User: What surface of the HD domain protein from Streptococcus does this 92-residue minibinder cover?

Target sequence: MISKSNLDTLSKERKQFFQRWDQIDVEVRQVKRFEEAIDDLYGNAVFSLSQIENLPMNRMDAYDFDDILFSVQRNHHLLSLDIEDQRIELKKEEKAIEERLQNLQREYNQALDEEDRMN

Starting binder: DDDDDDDEEEEIKILKKVIKKAFKTRRKDKKKPKKLNPAEKIAKIIEAYIINLKALIKLIIKRLERLLDEDNVDEEKVLKIMEKLKKIVKKL

Co-folded model of the target and the binder:
Amino acid sequence: MISKSNLDTLSKERKQFFQRWDQIDVEVRQVKRFEEAIDDLYGNAVFSLSQIENLPMNRMDAYDFDDILFSVQRNHHLLSLDIEDQRIELKKEEKAIEERLQNLQREYNQALDEEDRMN
Amino acid sequence: DDDDDDDEEEEIKILKKVIKKAFKTRRKDKKKPKKLNPAEKIAKIIEAYIINLKALIKLIIKRLERLLDEDNVDEEKVLKIMEKLKKIVKKL
């Protein structure tokens, strides 16, 4: 009874880590899709905005447009850094879960061997 | 090139659906939200980015309208740029 309860506990923990592992894979793919969609949107916006540089205008107007374009590019750069931070965090957790699952498999096999000796 | 515009609209629709789904999932998890998962954090960051980008593009459109009132303006080029920017704002 106690041996069986220990195996049930280990099996439950292993299942929980497998579920989180699968969820991380979903989240990694979602992050990639977000980044791709945003990069396409940003690229189209910047391309259109960059055409303004070819327009004749006075220096004050040119500075104003450059300032806004800089803000657009800066905000995209900051977004990219934030997305990369979350990607790194997900990869670290994925690796930690892989190691935990390997250890749980060893613990489960030890508990199984222990049950066989007590039988 | 015009066919490429249709593909971009579909990608933006997908992005908006994913953002909406992320907020809907958060509401279903009301029982115990201790912290935001990475997907929820990214959705909030992207939403703020889109709001800011829309505002900046609208500001540029206003400045381009003022430019149309000046002498020696390439009106056709300015209007073409404004049209492209207005399409982007509509997608956002």
């Amino acid at each position: 009874m106690i041996s069986k309860s220990n195996l049930d506990t280990l099996s439950k923990e292993r299942k929980q880590f497998f579920q989180r592992w699968d969820q991380i894979d979903v989240e990694v793919r979602q992050v990639k899709r977000f980044e791709e969609a945003i990069d396409d949107l940003y690229g189209n916006a910047v391309f259109s905005l960059s055409q303004i540089e070819n327009l004749p205008m006075n220096r004050m107007d040119a500075y104003d447009f450059d300032d806004i374009l800089f803000s657009v590019q800066r905000n995209h750069h900051l977004l990219s850094l934030d997305i990369e931070d979350q990607r790194i965090e997900l990869k670290k957790e994925e690796k930690a879960i892989e190691e935990r699952l390997q250890n749980l498999q060893r613990e489960y096999n030890q508990a199984l061997d222990e049950e066989d000796r007590m039988n | 090139d015009d066919d490429d515009d249709d593909d971009e609209e579909e990608e933006i629709k997908i992005l908006k659906k994913v953002i909406k789904k992320a907020f809907k999932t958060r509401r279903k998890d009301k029982k115990k939200p201790k912290k935001l998962n990475p997907a929820e954090k990214i959705a909030k960051i992207i939403e703020a980015y889109i709001i800011n980008l829309k505002a900046l593009i609208k500001l540029i459109i206003k400045r381009l309208e003022r430019l149309l009132d000046e002498d020696n303006v390439d009106e056709e080029k300015v209007l073409k740029i404004m049209e492209k920017l207005k399409k982007i704002v509509k997608k956002l």

Reply: It covers a long, mostly helical face, running from the target's Val31, Phe34 and Ile38 past Leu49 and Ile52 to a loop bearing Leu55 and Met57, then back along Phe65, Ile68, Val72, Leu79 and Gln86. All three binder helices touch it. Every structure and binding effect here comes from computation, with nothing measured.

User: The first trial is E11A/E83D. Binder Glu11 sits near the target's like-charged Asp40, while Glu83 has no lasting contact. What happens?

Reply: The pair is predicted to be neutral, so the starting design remains the running best. Ala11 rests against the target's Ala37, and Asp83 makes no contact. Any repulsion relieved near Asp40 seems to matter little.

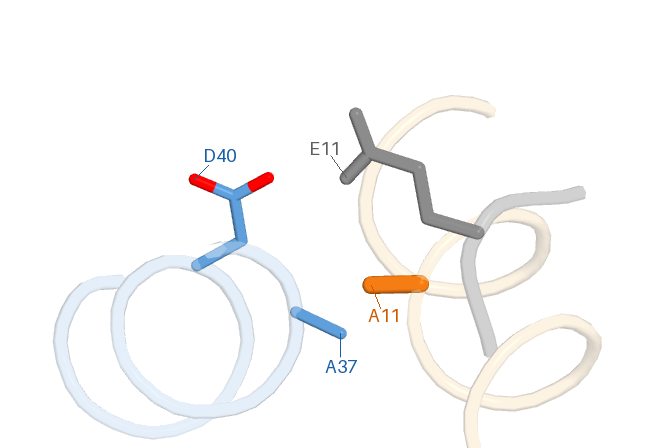
E11A near target Ala37 and Asp40, with the old side chain gray, the new one orange and target residues blue. Throughout, dashed lines are the polar contacts of just the one model drawn; the description keeps to bonds found in a majority of the models.

User: What about L15F/P38E? Binder Leu15 lies against the target's Phe34, Ala37 and Ile38, and Pro38 against its Gln86 and Leu90.

Reply: Both together are predicted to be tolerated, and the running best stands. Phe15 keeps only Phe34, and Glu38 only Leu90. New contacts elsewhere, including binder Lys91 with target Leu41, may offset those lost.

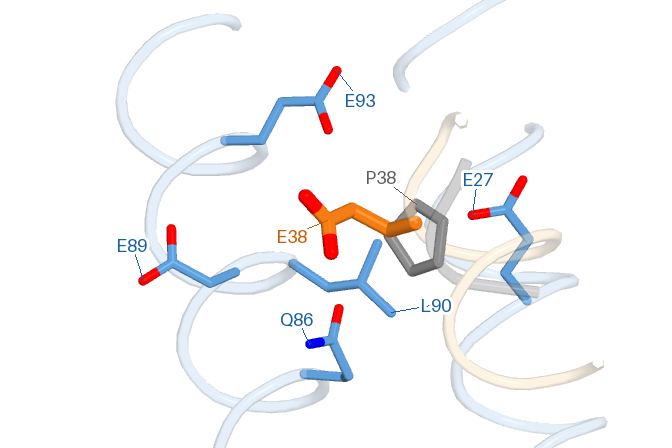
P38E with target Glu27, Gln86, Glu89, Leu90 and Glu93.

User: In I14E/A39M, binder Ile14 only grazes the target's Arg33, and Ala39, in helix 2, just brushes its Glu27, Gln30 and Phe34. How does that fare?

Reply: It is a predicted gain and becomes the running best, so both mutations carry forward. Glu14 lies against the target's Phe34, and Met39 reaches its Glu27 and Val31. Methionine's long, flexible side chain plausibly fills space that alanine leaves empty, though the trial cannot divide the credit.

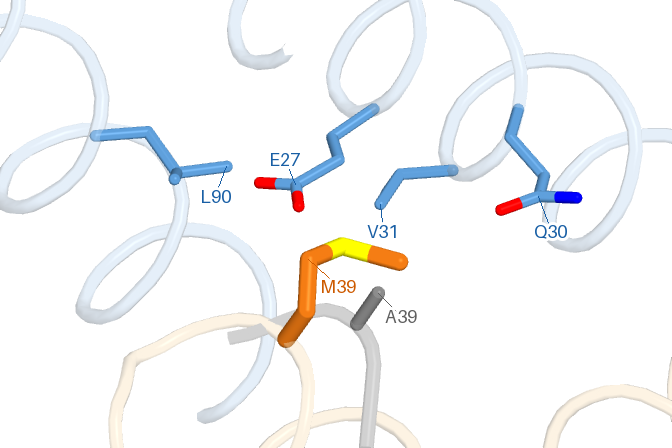
A39M with target Glu27, Gln30, Val31 and Leu90.

User: Next is I42M/L85R. Binder Ile42 touches the target's Val31 and Gln86, and Leu85, in helix 3, its Ser48 and Leu49.

Reply: The predicted effect is negative, and neither is kept. The binder sits differently, with Met42 trading Val31 for the target's Phe34 and Ile83. Arg85 hydrogen-bonds to Ser48 but loses Leu49. A charge may suit this partly nonpolar spot poorly, although either mutation could be responsible.

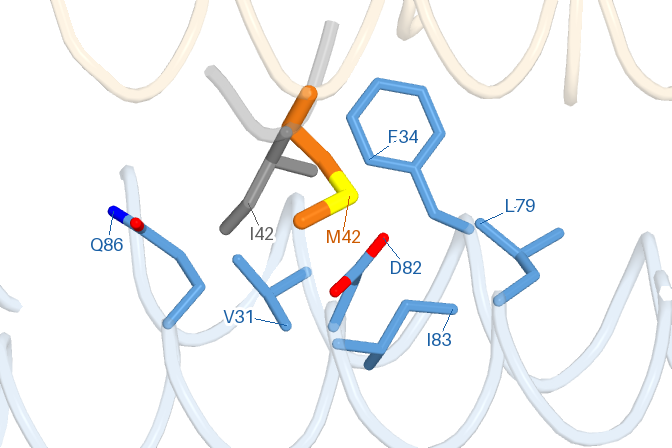
I42M with target Val31, Phe34, Ile83 and Gln86.

User: And Y49I/L85T? Binder Tyr49, in helix 2, spans the target's Ile38, Asn75, His76 and Leu79, while Leu85 again starts against target Ser48 and Leu49.

Reply: This is a large predicted loss, and the pair is discarded. The binder moves on the target. Ile49 keeps Ile38 and Leu79 and picks up Tyr42, but no longer reaches Asn75 or His76, while Thr85 merely skims Ser48. Shortening both side chains probably weakens the fit of two helices at once.

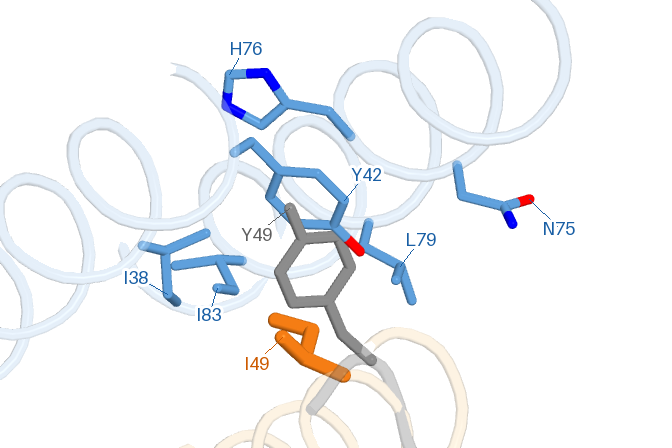
Y49I with target Ile38, Tyr42, Asn75, His76 and Leu79.

User: What does L56F/K77R do? Binder Leu56 meets the target's Ile68, Ser71 and Val72, and Lys77 meets its Leu55.

Reply: It scores about level with the running best, which stays. Phe56 touches the same residues as leucine, suggesting there is room for a ring but little reward. Arg77 keeps Leu55 and adds a hydrogen bond to the target's Asn54 backbone, perhaps too exposed to water to count for much.

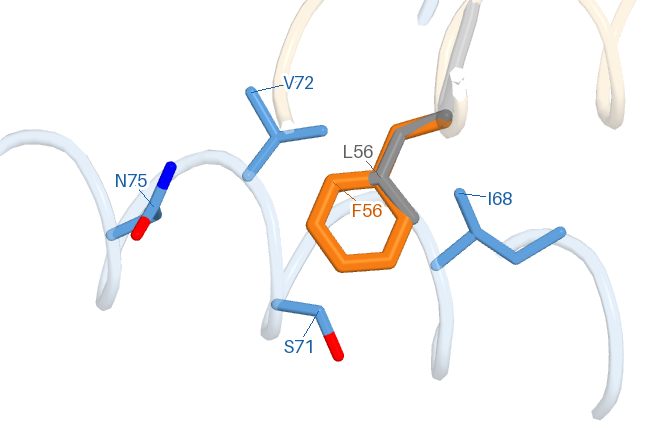
L56F with target Ile68, Ser71, Val72 and Asn75.

User: L85F/I88V changes two residues in helix 3. Binder Leu85 contacts the target's Ser48 and Leu49, and Ile88 its Asn44 and Ala45.

Reply: The combination is predicted to be tolerated, without displacing the running best. Phe85 retains both partners and adds the target's Ile52, whereas the shorter Val88 loses contact, so the effects might cancel. Unlike arginine and threonine, phenylalanine preserves the contact with Leu49, which hints that position 85 prefers a sizeable hydrophobic residue.

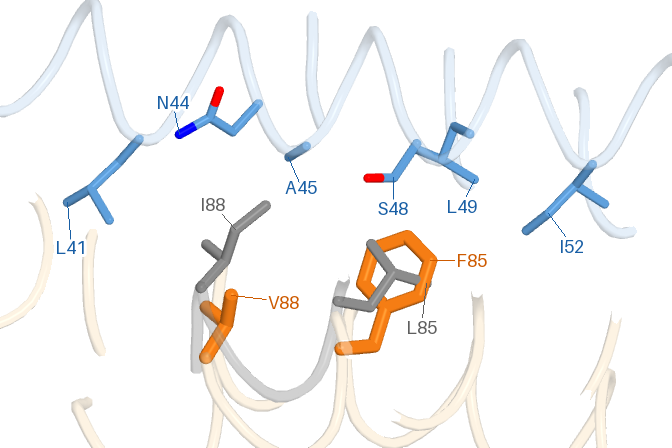
L85F/I88V with target Asn44, Ala45, Ser48, Leu49 and Ile52.

User: How about E14M/N72V? Binder Glu14 leans on the target's Phe34, and Asn72, in a loop, lightly touches its Pro56.

Reply: No real change is predicted, and neither carries forward. Met14 still meets Phe34, and Val72 stays at the fringe of Pro56. Greasier side chains apparently find little more to bury at these edges.

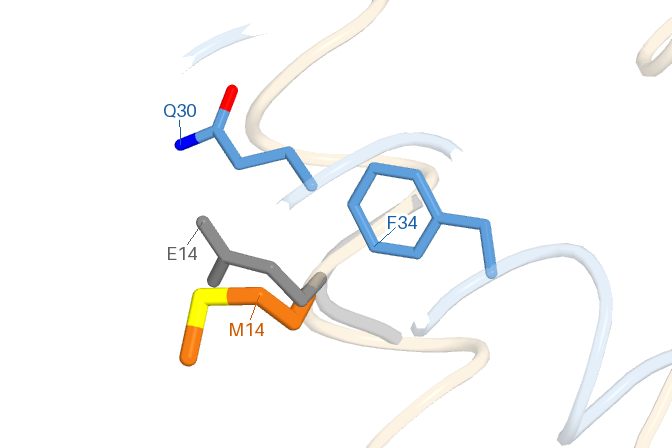
E14M with target Gln30 and Phe34.

User: Then E14N/L56A, where binder Glu14 starts against the target's Phe34, and Leu56 against its Ile68, Ser71 and Val72?

Reply: The predicted effect is neutral, leaving the running best in place. Asn14 hardly reaches Phe34, and Ala56 only skims Ile68 and Val72. Both contacts fade at no evident cost, so neither seems to be an anchor.

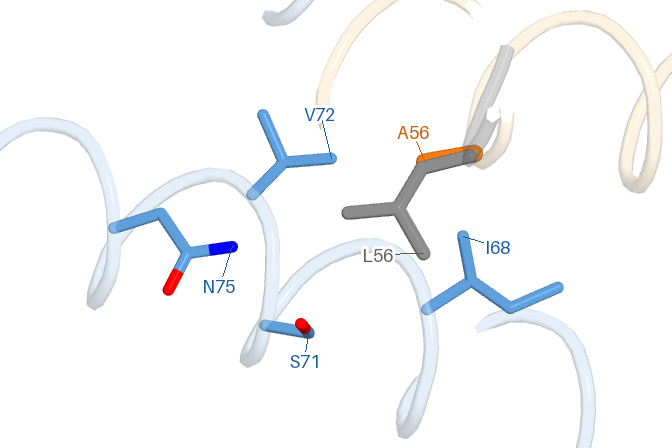
L56A with target Ile68, Ser71, Val72 and Asn75.

User: I46L/L53F falls within helix 2. Binder Ile46 contacts the target's Phe34, Ile38 and Ile83, and Leu53 its Val72. What is the result?

Reply: These mutations are predicted to be tolerated but are not adopted. Leu46 exchanges Ile38 for the target's Leu79, and Phe53 extends to its Leu41, Tyr42 and Ala45 while keeping Val72. The contacts do not explain why this broader hydrophobic coverage brings no gain.

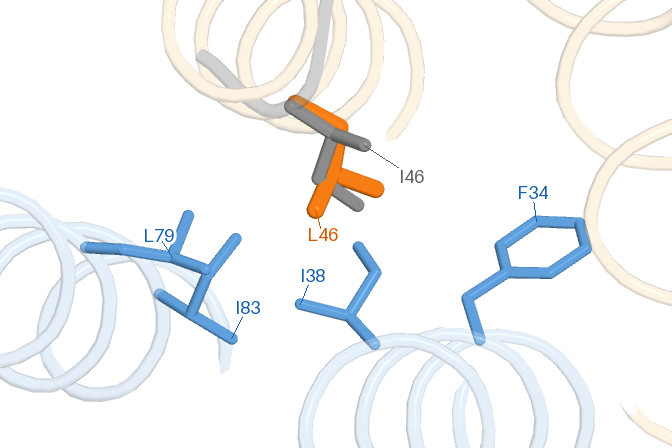
I46L with target Phe34, Ile38, Leu79 and Ile83.

User: What of L15D/K41R? Binder Leu15 now touches the target's Phe34, and Lys41 its Gln86.

Reply: The design is neither superior nor inferior by the score, so the running best holds. The binder settles into a different position, Asp15 loses touch with the target, and Arg41 keeps Gln86. Giving up this leucine so cheaply suggests that helix 1 contributes little here.

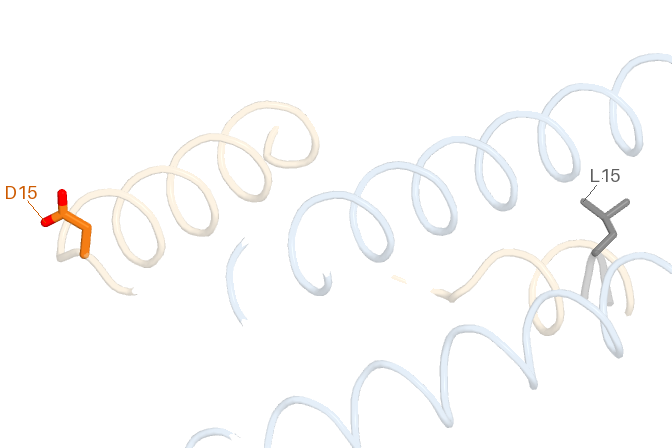
L15D, with the old binder laid onto the new pose and no target residue close enough to draw.

User: I12L/V18K sits in helix 1. Binder Ile12 rests on the target's Leu41, and Val18 faintly contacts its Gln30 and Phe34.

Reply: It is predicted to be neutral and is set aside. Leu12 keeps Leu41. Lys18 lies along Phe34 but brings its positive charge near the target's Arg33, and binder Glu11 loses a salt bridge to that arginine. Water may screen these charges enough to mute the effect.

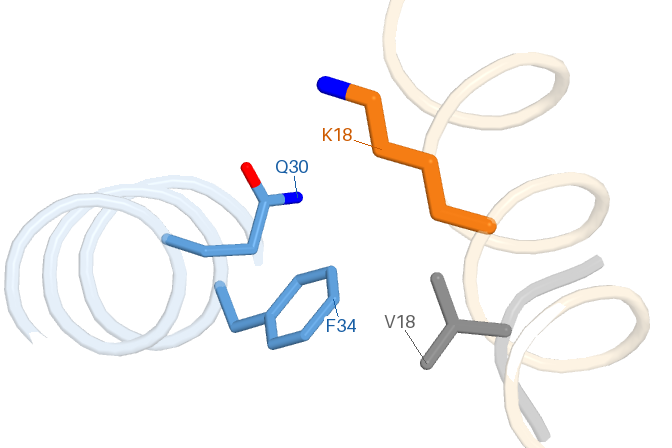
V18K with target Gln30 and Phe34.

User: What happens with I19N/I60A? Binder Ile19 has no stable target contact, while Ile60, in helix 2, sits against the target's Leu49, Phe65 and Ile68.

Reply: The pair is predicted to be advantageous and joins I14E/A39M in the new running best. Asn19 remains off the target, Ala60 retains only Ile68, and binder Leu92 gains contact with target Leu41. The contacts offer no clear explanation. A smaller residue at 60 might let the helices seat more comfortably, but I19N could also contribute.

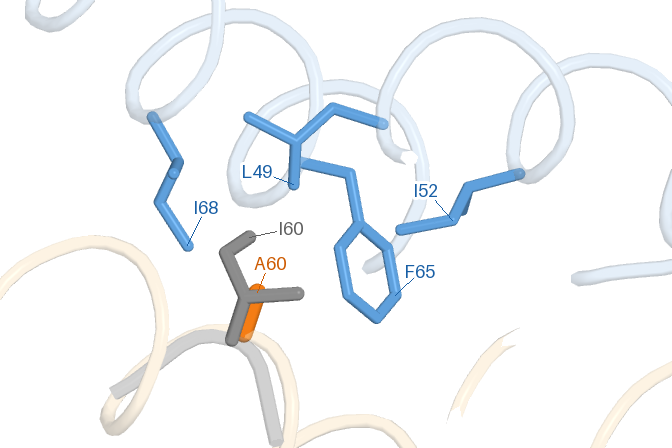
I60A with target Leu49, Ile52, Phe65 and Ile68.

User: Now Y49V/L67R. Binder Tyr49 touches the target's Ile38, Asn75, His76 and Leu79, and Leu67 its Met57 and Phe65.

Reply: This is predicted to be deleterious, so both are dropped. Arg67 keeps Met57 and loses Phe65, while forming a salt bridge with the target's Asp61 and a hydrogen bond to its Pro56 backbone. Val49, like isoleucine before it, gains Tyr42 but gives up Asn75 and His76. That repetition suggests tyrosine's reach matters, though neither replacement is tested alone.

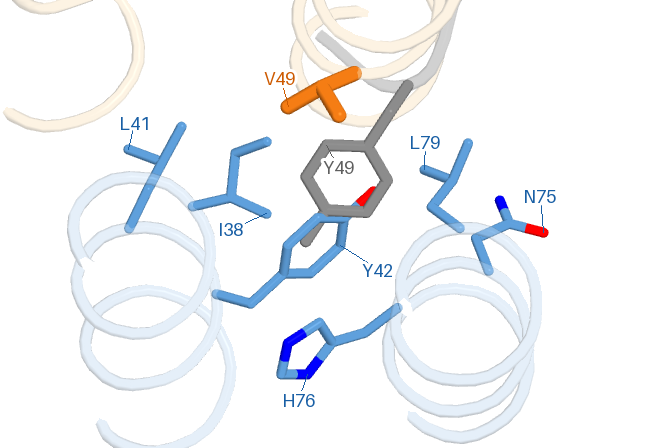
Y49V with target Ile38, Tyr42, Asn75, His76 and Leu79.

User: How does E8L/E11A do? In the running best, neither binder Glu8 nor Glu11 holds a consistent target contact.

Reply: The predicted effect is negligible, and the running best is unchanged. Leu8 finds the target's Leu41, and Ala11 brushes its Phe34 and Ala37. As in the first trial, removing negative charge from helix 1 seems to offer little.

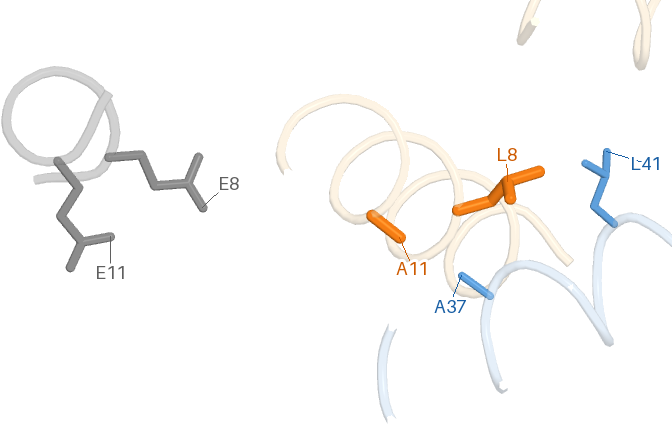
E8L/E11A with target Ala37 and Leu41, with the old binder laid onto the new pose.

User: And E8L/N72G, with binder Glu8 free of the target and Asn72 just grazing its Pro56?

Reply: It too is predicted to be neutral and is not retained. Leu8 makes no lasting contact this time, so its meeting with the target's Leu41 looks unreliable. Gly72 still skims Pro56, suggesting that this loop position needs no particular side chain.

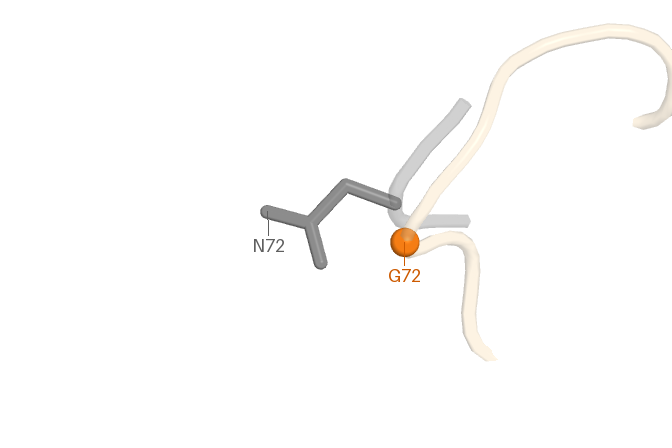
N72G, with no target residue close enough to draw.

User: What about L56D/V78T? Binder Leu56 lies against the target's Ile68, Ser71 and Val72, and Val78, in helix 3, against its Leu55.

Reply: Together they are predicted to be tolerated, with the running best staying put. Asp56 hydrogen-bonds to Ser71 and keeps Val72, while Thr78, shaped much like valine, keeps Leu55. Position 56 accommodates phenylalanine, alanine and aspartate, perhaps because it is partly exposed.

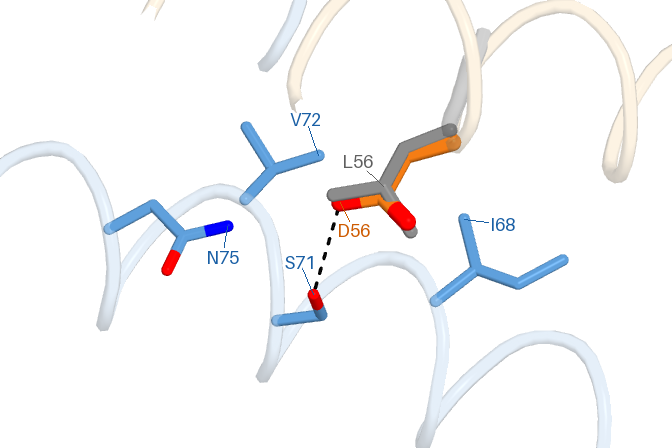
L56D with target Ile68, Ser71, Val72 and Asn75.

User: V18D/V78T pairs binder Val18, now without a firm target contact, with Val78, which touches the target's Leu55. What follows?

Reply: There is no appreciable predicted gain or loss, and neither is kept. Asp18 stays clear of the target, and Thr78 again holds Leu55, with binder Asp74 reaching target Pro56. Similar shape appears to be enough at 78.

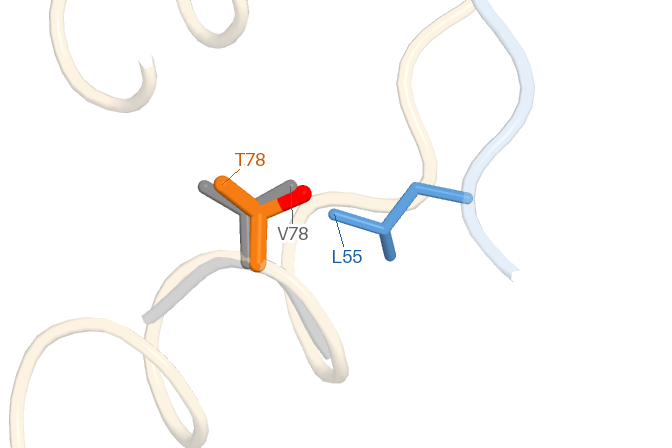
V78T with target Leu55.

User: Which design is best overall?

Reply: The one carrying I14E/I19N/A39M/I60A. It is superior to the start by the score, and its interface is predicted with confidence.

Final binder: DDDDDDDEEEEIKELKKVNKKAFKTRRKDKKKPKKLNPMEKIAKIIEAYIINLKALIKLAIKRLERLLDEDNVDEEKVLKIMEKLKKIVKKL

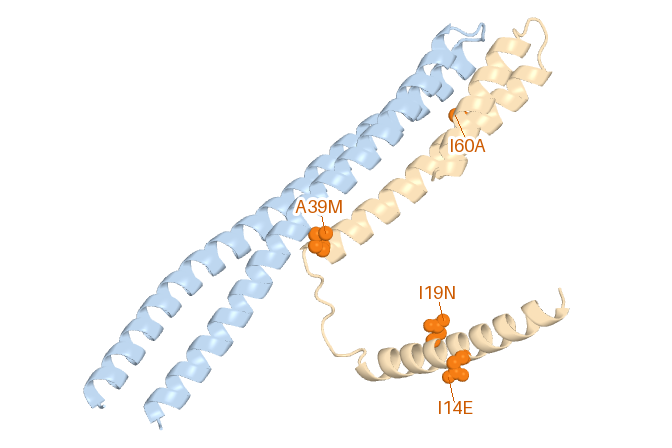
The whole final complex, with the target pale blue, the binder pale orange and side chains that differ from the start as orange spheres.

User: What does this target want from a binder?

Reply: The predictions favor a largely hydrophobic interface carried by helices 2 and 3. Because mutations come in pairs, the preferences at single positions are inferences.

In helix 2, they favor tyrosine at 49, reaching the target's Asn75 and His76 as well as Ile38 and Leu79. Around it, binder Met39, Ile42 and Ile46 cover the target's Val31, Phe34 and Ile38. Further along, alanine suits position 60, while binder Leu64 and Leu67 supply nonpolar contact with the target's Ile52, Met57 and Phe65.

In helix 3, they favor leucine or phenylalanine at 85, against the target's Ser48 and Leu49, with binder Ile81 and valine or threonine at 78 covering target Leu55. Position 56, loop position 72 and the sites varied in helix 1 are permissive.

The predictions argue against small branched residues at 49 and against charged or short polar residues at 85. They also discourage trading hydrophobic contact for a hydrogen bond or salt bridge at 67 or 85, since both such arginine mutations belong to designs predicted to bind less well.